Biochemist: This site on a Streptomyces ester cyclase mixes acidic and polar helix side chains with methionines, phenylalanines and a glycine-rich loop. How does a nanobody cover the greasy parts without burying polar groups unpartnered?

The target is: MNHLEQLYRRWLQDFWGGDFEVAQDILTPGFVGHWPGQDVHGPGGAIEQVEQSHACFSDINTTLDVGPLVDGSLVAARWTFHGSYRGGIPGATAPAGTRIGFTGHDLFRAEGDRFAEYWVVSDVLGMMTRLGALGG

The starting nanobody is: EVQLVESGGGLVQTGDSLRLSCAASGSDVGHLVMAWFRQAPGKQRELVARVITEDTTRYADFAKVRFTISRDTAKQTVYLQMSSLRPEDTAVYYCAVRPFGLSYWGQGTQVTVSS

The two are predicted to dock like this:
Amino acid sequence: MNHLEQLYRRWLQDFWGGDFEVAQDILTPGFVGHWPGQDVHGPGGAIEQVEQSHACFSDINTTLDVGPLVDGSLVAARWTFHGSYRGGIPGATAPAGTRIGFTGHDLFRAEGDRFAEYWVVSDVLGMMTRLGALGG
Amino acid sequence: EVQLVESGGGLVQTGDSLRLSCAASGSDVGHLVMAWFRQAPGKQRELVARVITEDTTRYADFAKVRFTISRDTAKQTVYLQMSSLRPEDTAVYYCAVRPFGLSYWGQGTQVTVSS
């Protein structure tokens, strides 16, 4: 298995599964993550994103649908997020416990043996719609 | 739909303590990650502290010793107890709830620490 494929699987499975210590091993100190509507800096910033995900959802399982595809220092993949809604998203009408899934795409750029830059696009709108958060 | 209202800021002297409050209304956000950020003049907004599920807390390095974040879930309120304040703590302090791809911010409360 390519080193970058191994690195990506640690990102998707271990890190997003709640093993926050992994961030220091797989991301550079200067890491920049481009989440919709915000840039996130360093392994600490990435940890914040995972913590927010676990605050909103329990029983998280993220599956790899396509990839990881490696070209030089770039890694791309398509994933599906699965989780049980914990309640509390503003405007949402779905009860706590509602099971949801949504898809997204990751793109990473590596520097050496760690990821230095990250882009994500995910179907958060679909998720919010399924939870009733956008229906007013 | 959610509104966050900060209070408790003001003008204080070096060495003083101050307790900030952030009340949430319009939605039940009490179990989400709630955080305090601050923005000094000419600087970018920076994390101060956050409270996570099961009331686990995390702090920026500058805040670890002098600041304490806590939460009253029944009141949907998060607090920031600041002690041993220094002039460099002068900033607008913002409360935030940032659920999964969204961000909700309060209007901010000014803290000014004089020499």
């Amino acid at each position: 298995m390519n080193h970058l494929e191994q690195l990506y699987r640690r990102w998707l499975q271990d890190f997003w599964g709640g093993d926050f210590e992994v961030a220091q091993d797989i991301l550079t100190p200067g890491f920049v993550g481009h989440w919709p509507g915000q840039d996130v800096h360093g392994p600490g910033g990435a940890i914040e994103q995972v913590e927010q995900s676990h605050a909103c959802f329990s029983d998280i399982n993220t599956t790899l649908d396509v990839g990881p595809l490696v070209d030089g220092s770039l890694v791309a993949a398509r994933w599906t997020f699965h989780g049980s809604y914990r309640g509390g998203i503003p405007g949402a009408t779905a009860p706590a416990g509602t099971r949801i899934g949504f898809t997204g795409h990751d793109l990473f750029r590596a520097e050496g043996d760690r990821f230095a830059e990250y882009w994500v696009v995910s179907d958060v709108l679909g998720m919010m719609t399924r939870l009733g958060a956008l229906g007013g | 739909e959610v509104q966050l209202v900060e209070s408790g800021g003001g003008l204080v002297q070096t060495g003083d303590s101050l307790r900030l409050s952030c009340a949430a209304s319009g939605s039940d956000v009490g179990h989400l990650v709630m955080a305090w950020f601050r923005q000094a003049p000419g600087k970018q907004r920076e994390l101060v502290a956050r409270v996570i599920t099961e009331d686990t807390t995390r702090y920026a390095d500058f805040a670890k010793v002098r600041f304490t974040i806590s939460r009253d879930t029944a009141k949907q309120t998060v607090y920031l107890q600041m002690s041993s304040l220094r002039p460099e703590d002068t900033a607008v302090y913002y409360c935030a709830v940032r659920p999964f791809g969204l961000s909700y911010w309060g209007q901010g409360t000014q803290v000014t620490v004089s020499s």

Structural biologist: The structures and binding outcomes here are all predictions, so experiments might disagree. Numbering runs sequentially along each chain, not by an antibody scheme, and every substitution is in the binder.

Biochemist: Take L to Y at position 102 and Y to L at position 104, in CDR3. The originals touch target M128 and P90, respectively. Improvement or liability?

Structural biologist: A predicted liability, with no reliable binding pose, so the starting design remains the current lead. Either substitution could be responsible.

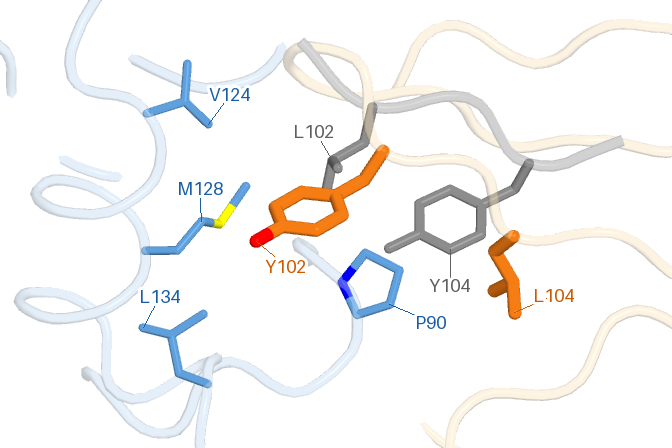
L to Y at position 102 and Y to L at position 104, with old side chains gray, new ones orange, and target residues, including P90 and M128, blue. Each close-up shows one of several predicted models, with close polar atoms joined by dashes; some don't hold up in repeat predictions, and the text doesn't count them.

Biochemist: In CDR1, L32 rests against target C56 and G88; in CDR2, I52 meets target E51. Good or bad: L to V at position 32 with I to Y at position 52?

Structural biologist: Bad, by prediction. No dependable pose emerges to separate the shorter valine's effect from the bulkier tyrosine's.

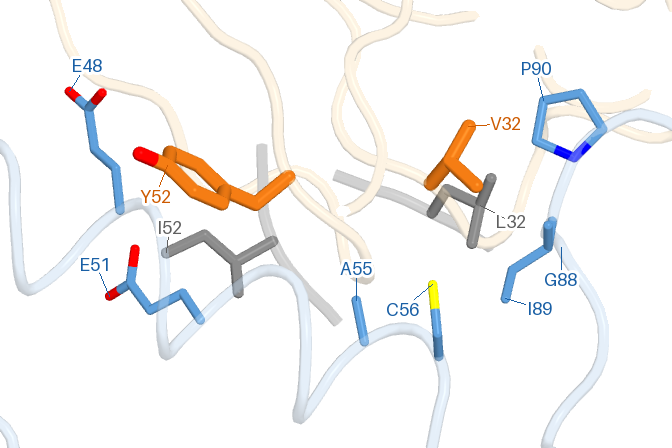
L to V at position 32 and I to Y at position 52, with target E51, C56 and G88.

Biochemist: CDR1's S27 touches target P90, and CDR2's R58 forms a salt bridge with target E51. Stronger or weaker with S to Y at position 27 and R to T at position 58?

Structural biologist: Weaker, as modelled, and its placement is uncertain. Threonine cannot keep the salt bridge, but the added ring could also matter.

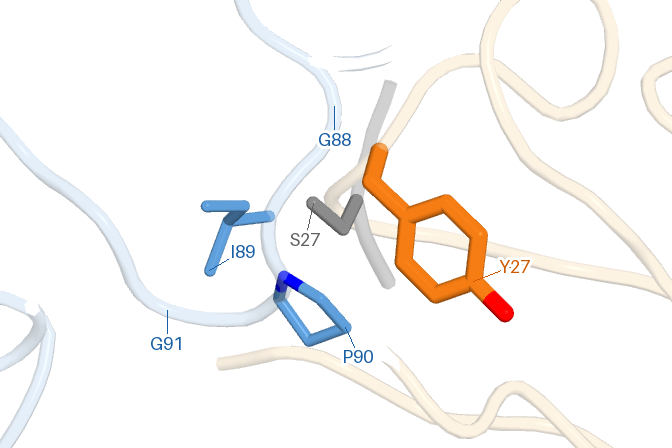
S to Y at position 27, with target G88, I89 and P90.

Biochemist: Assume Y to D at position 104 alone, replacing the ring against target P90. Is binding predicted to drop?

Structural biologist: Yes, and the pose becomes unreliable. Aromatic rings stack well on proline, and a small charged group probably cannot replace that contact.

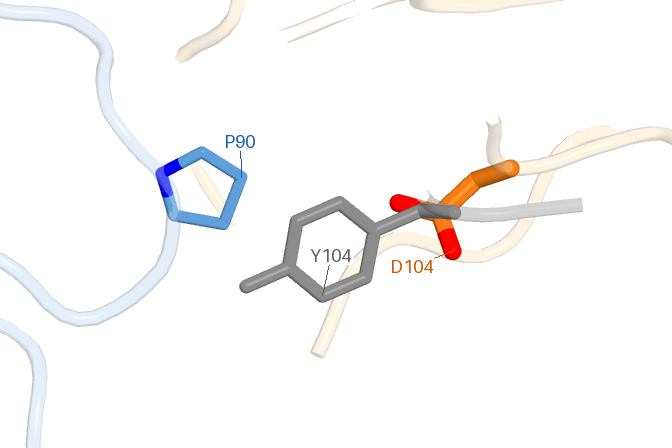
Y to D at position 104, with target P90.

Biochemist: CDR1's H31 touches target R86 and G87, hydrogen bonding to the latter's backbone, while CDR2's T53 meets target A55. Which way, if any, would H to N at position 31 with T to D at position 53 move binding?

Structural biologist: Predicted binding stays about level, so neither is kept. N31 preserves the hydrogen bond without the packing, and D53 has no steady partner. Binder F100 gains target F81 while R58 loses its salt bridge, so gains and losses may cancel.

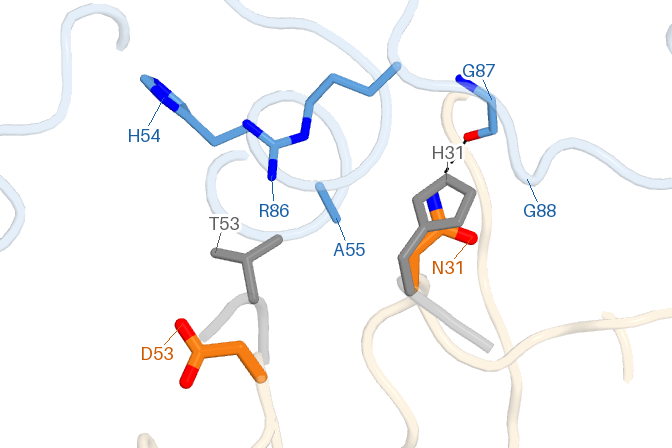
H to N at position 31 and T to D at position 53, with target A55, R86 and G87.

Biochemist: CDR1's D28 grazes target G88, and Y104 lies against target P90. Is the interaction likely to be reinforced by D to N at position 28 with Y to H at position 104?

Structural biologist: No, it is predicted to be undermined, with no trustworthy pose. That fits the other losses on replacing Y104, though N28 may contribute.

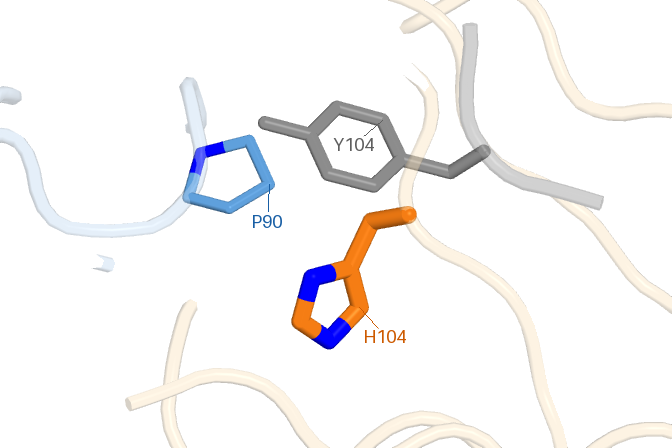
Y to H at position 104, with target P90.

Biochemist: In CDR3, R98 hydrogen bonds to target Q38, and P99 only brushes target C56, I89 and P90. Does R to E at position 98 with P to W at position 99 help or hurt?

Structural biologist: It helps predicted binding and becomes the current lead. W99 packs against all three and target M128, while E98 just grazes target Q52. Binder F100 gains target C56, and the F100 and G101 backbones hydrogen bond to target Q52, although R50 loses its packing on target E48 and bridge to E51. Fuller hydrophobic coverage and a resettled loop plausibly help, but neither substitution can be credited alone.

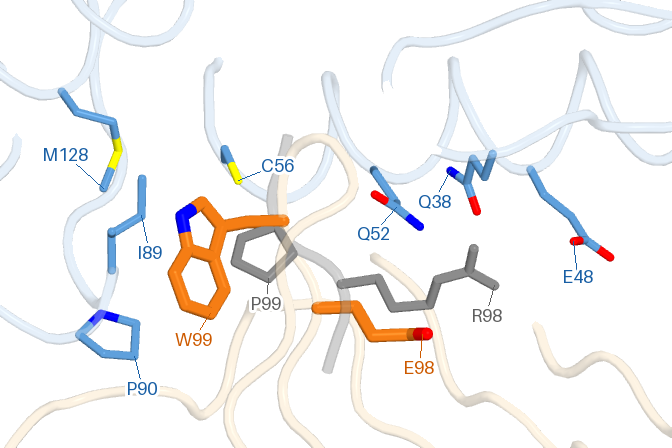
R to E at position 98 and P to W at position 99, with target Q38, Q52, C56, I89, P90 and M128.

Biochemist: R58 pairs with target E51, and CDR3's F100 nestles among target S53, C56, F57, F102 and M127. Good or bad: R to T at position 58 with F to D at position 100?

Structural biologist: Very bad in the prediction, leaving no credible pose. Burying a charge in that largely hydrophobic pocket is probably costly, and losing the arginine may compound it.

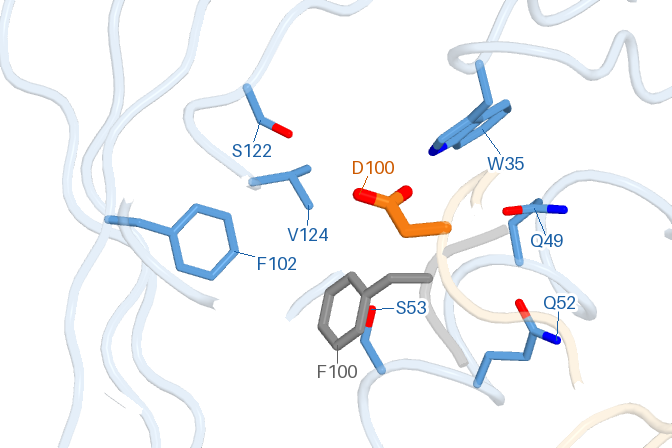
F to D at position 100, with target Q52, S53, F102 and V124.

Biochemist: W99 covers target C56, I89, P90 and M128. Does W to Y at position 99 make a stronger or weaker binder than the current lead?

Structural biologist: A stronger one, as computed, and it is carried forward. Tyrosine keeps those contacts except C56. The smaller ring may fit more comfortably, but the contacts alone don't explain the gain.

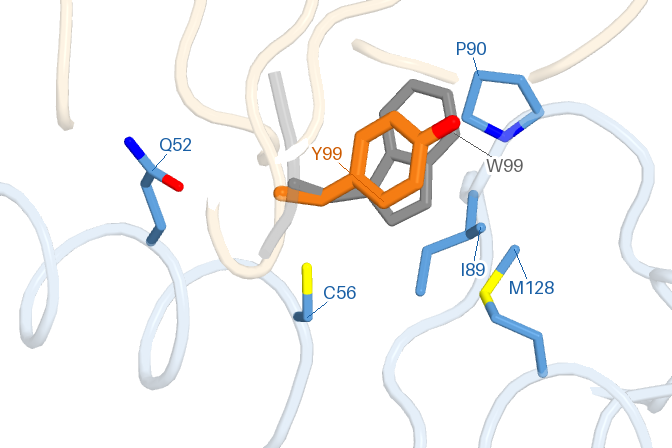
W to Y at position 99, with target C56, I89, P90 and M128.

Biochemist: In CDR2, R50 forms a salt bridge with target E48, and I52 touches target E51. Assume R to G at position 50 with I to R at position 52. Does predicted binding drop?

Structural biologist: Yes, sharply, and no pose is convincing. Moving the positive charge apparently doesn't compensate; glycine may loosen the strand, or the new arginine may fit poorly.

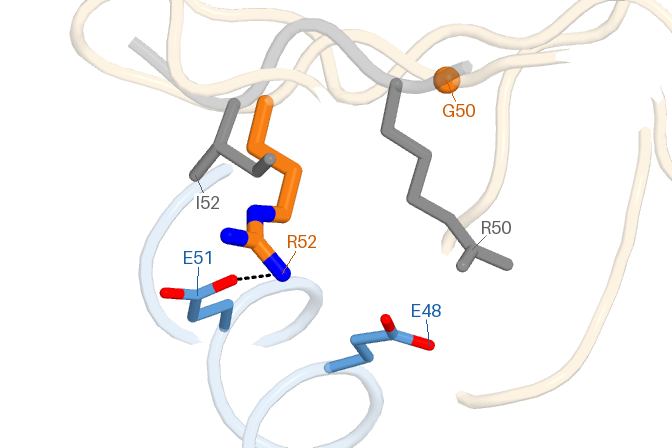
R to G at position 50 and I to R at position 52, with target E48 and E51.

Biochemist: H31 now hydrogen bonds to the backbone of target R86 and G87, and R50 still pairs with target E48. Where would H to K at position 31 with R to D at position 50 move binding?

Structural biologist: Far downward, the prediction says, with placement unresolved. Aspartate could repel the target's glutamates, and lysine may not reproduce histidine's backbone contacts.

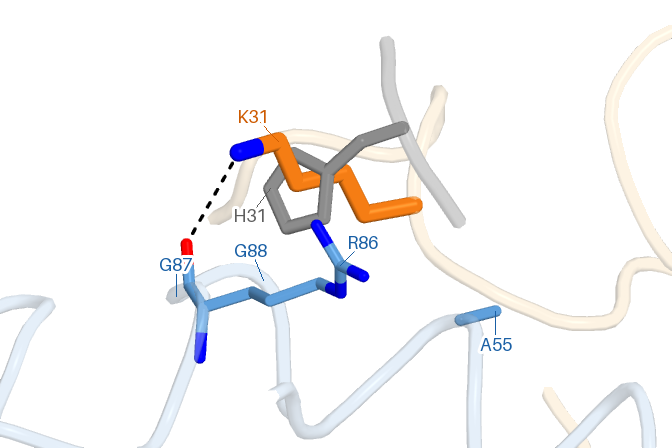
H to K at position 31, with target R86 and G87.

Biochemist: I52 contacts target E51, and CDR3's V97 contacts target P90. Would I to V at position 52 with V to I at position 97 reinforce the interaction?

Structural biologist: Yes, it is expected to, and both join the current lead. Each keeps its partner, while binder S27 loses a hydrogen bond to target G88 and H31 stops packing against target G87. A subtly better fit is possible, but the contacts don't show why.

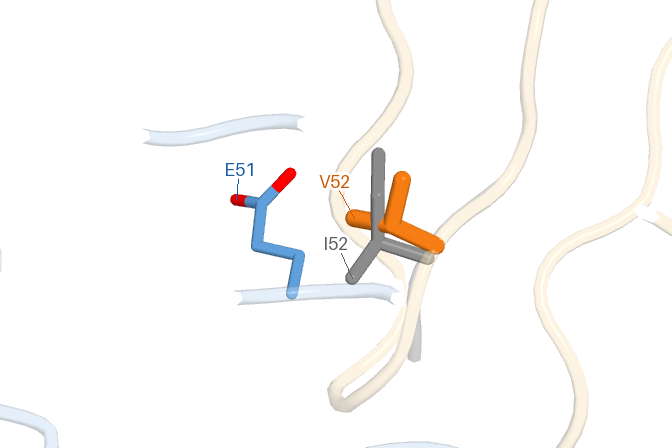
I to V at position 52, with target E51.

Biochemist: S27 now skims target G88, while R58 lies against target E48 and pairs with E51. Is S to L at position 27 with R to H at position 58 an improvement or a liability?

Structural biologist: A modelled liability. L27 still hardly reaches the target, and binder L32 loses target C56. H58 touches both glutamates but offers E51 a hydrogen bond instead of a salt bridge, possibly a poor trade on this acidic helix.

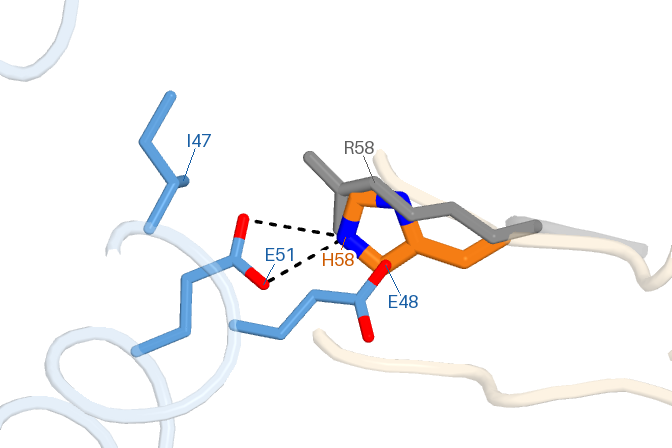
R to H at position 58, with target E48 and E51.

Biochemist: CDR1's V33 touches target Q52, and F100 occupies the pocket around target F57 and M127. Good or bad: V to I at position 33 with F to Y at position 100?

Structural biologist: Good, by prediction, and both are kept. I33 spans target E51, Q52 and A55. Y100 hydrogen bonds to target S53 and gains V124 and M128 while losing F102. The salt bridge to target E48 passes from binder R50 to R58. Broader packing and the added hydrogen bond could each contribute.

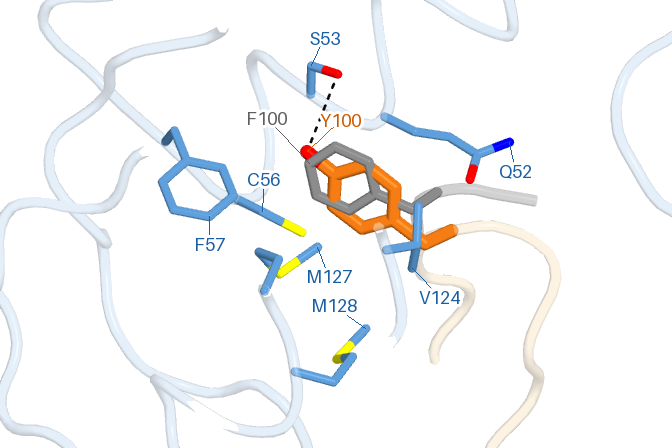
F to Y at position 100, with target S53, F57, V124, M127 and M128.

Biochemist: With V52 against target E51 and Y100 in that pocket, is the binder stronger or weaker after V to I at position 52 and Y to D at position 100?

Structural biologist: Much weaker, as predicted. I52 keeps its contact, and D100 retains the hydrogen bonds to target Q52 and S53 but packs only against M127. That suggests hydrogen bonds cannot make up for the ring, though position 52 may share the blame.

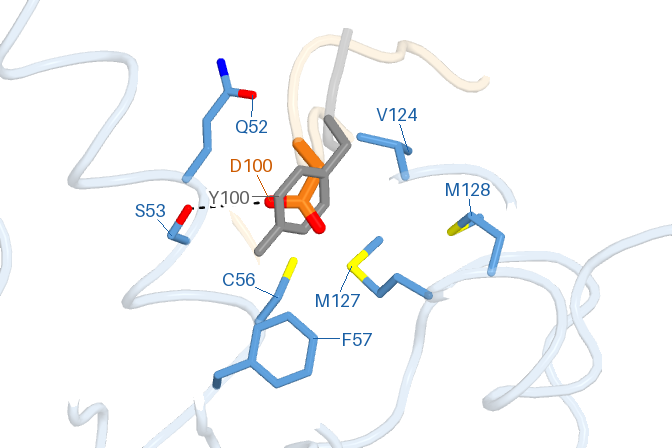
Y to D at position 100, with target Q52, S53, F57 and M127.

Biochemist: Which design comes out best overall?

Structural biologist: The one carrying I33, V52, I97, E98, Y99 and Y100. It is predicted to bind far better than the start, with a confidently modelled interface.

Its sequence is: EVQLVESGGGLVQTGDSLRLSCAASGSDVGHLIMAWFRQAPGKQRELVARVVTEDTTRYADFAKVRFTISRDTAKQTVYLQMSSLRPEDTAVYYCAIEYYGLSYWGQGTQVTVSS

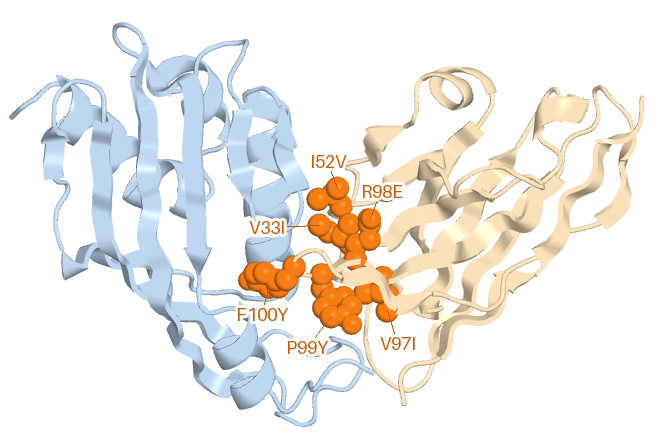
The final complex, with the target pale blue, the binder pale orange, and side chains that differ from the start as orange spheres.

Biochemist: So what does this target want from a binder?

Structural biologist: The predictions favor an aromatic CDR3. Position 100 suits a ring that fills the pocket, with tyrosine also bonding to target S53, while the backbone at 100 and 101 engages target Q52. At 99, tyrosine beats tryptophan over target I89, P90 and M128. Binder Y104, I97 and framework V2 gather around target P90.

Around that core, they favor aliphatic side chains at 32, 33 and 52, a hydrogen bond from 31 to the target's loop backbone, and arginine at 58 facing target E48 and E51. They disfavor aspartate at 100, replacing Y104, and removing the arginine at 50 or 58, although R50 ends without a salt bridge. Only positions 99 and 104 are changed in isolation, so the other preferences are less certain.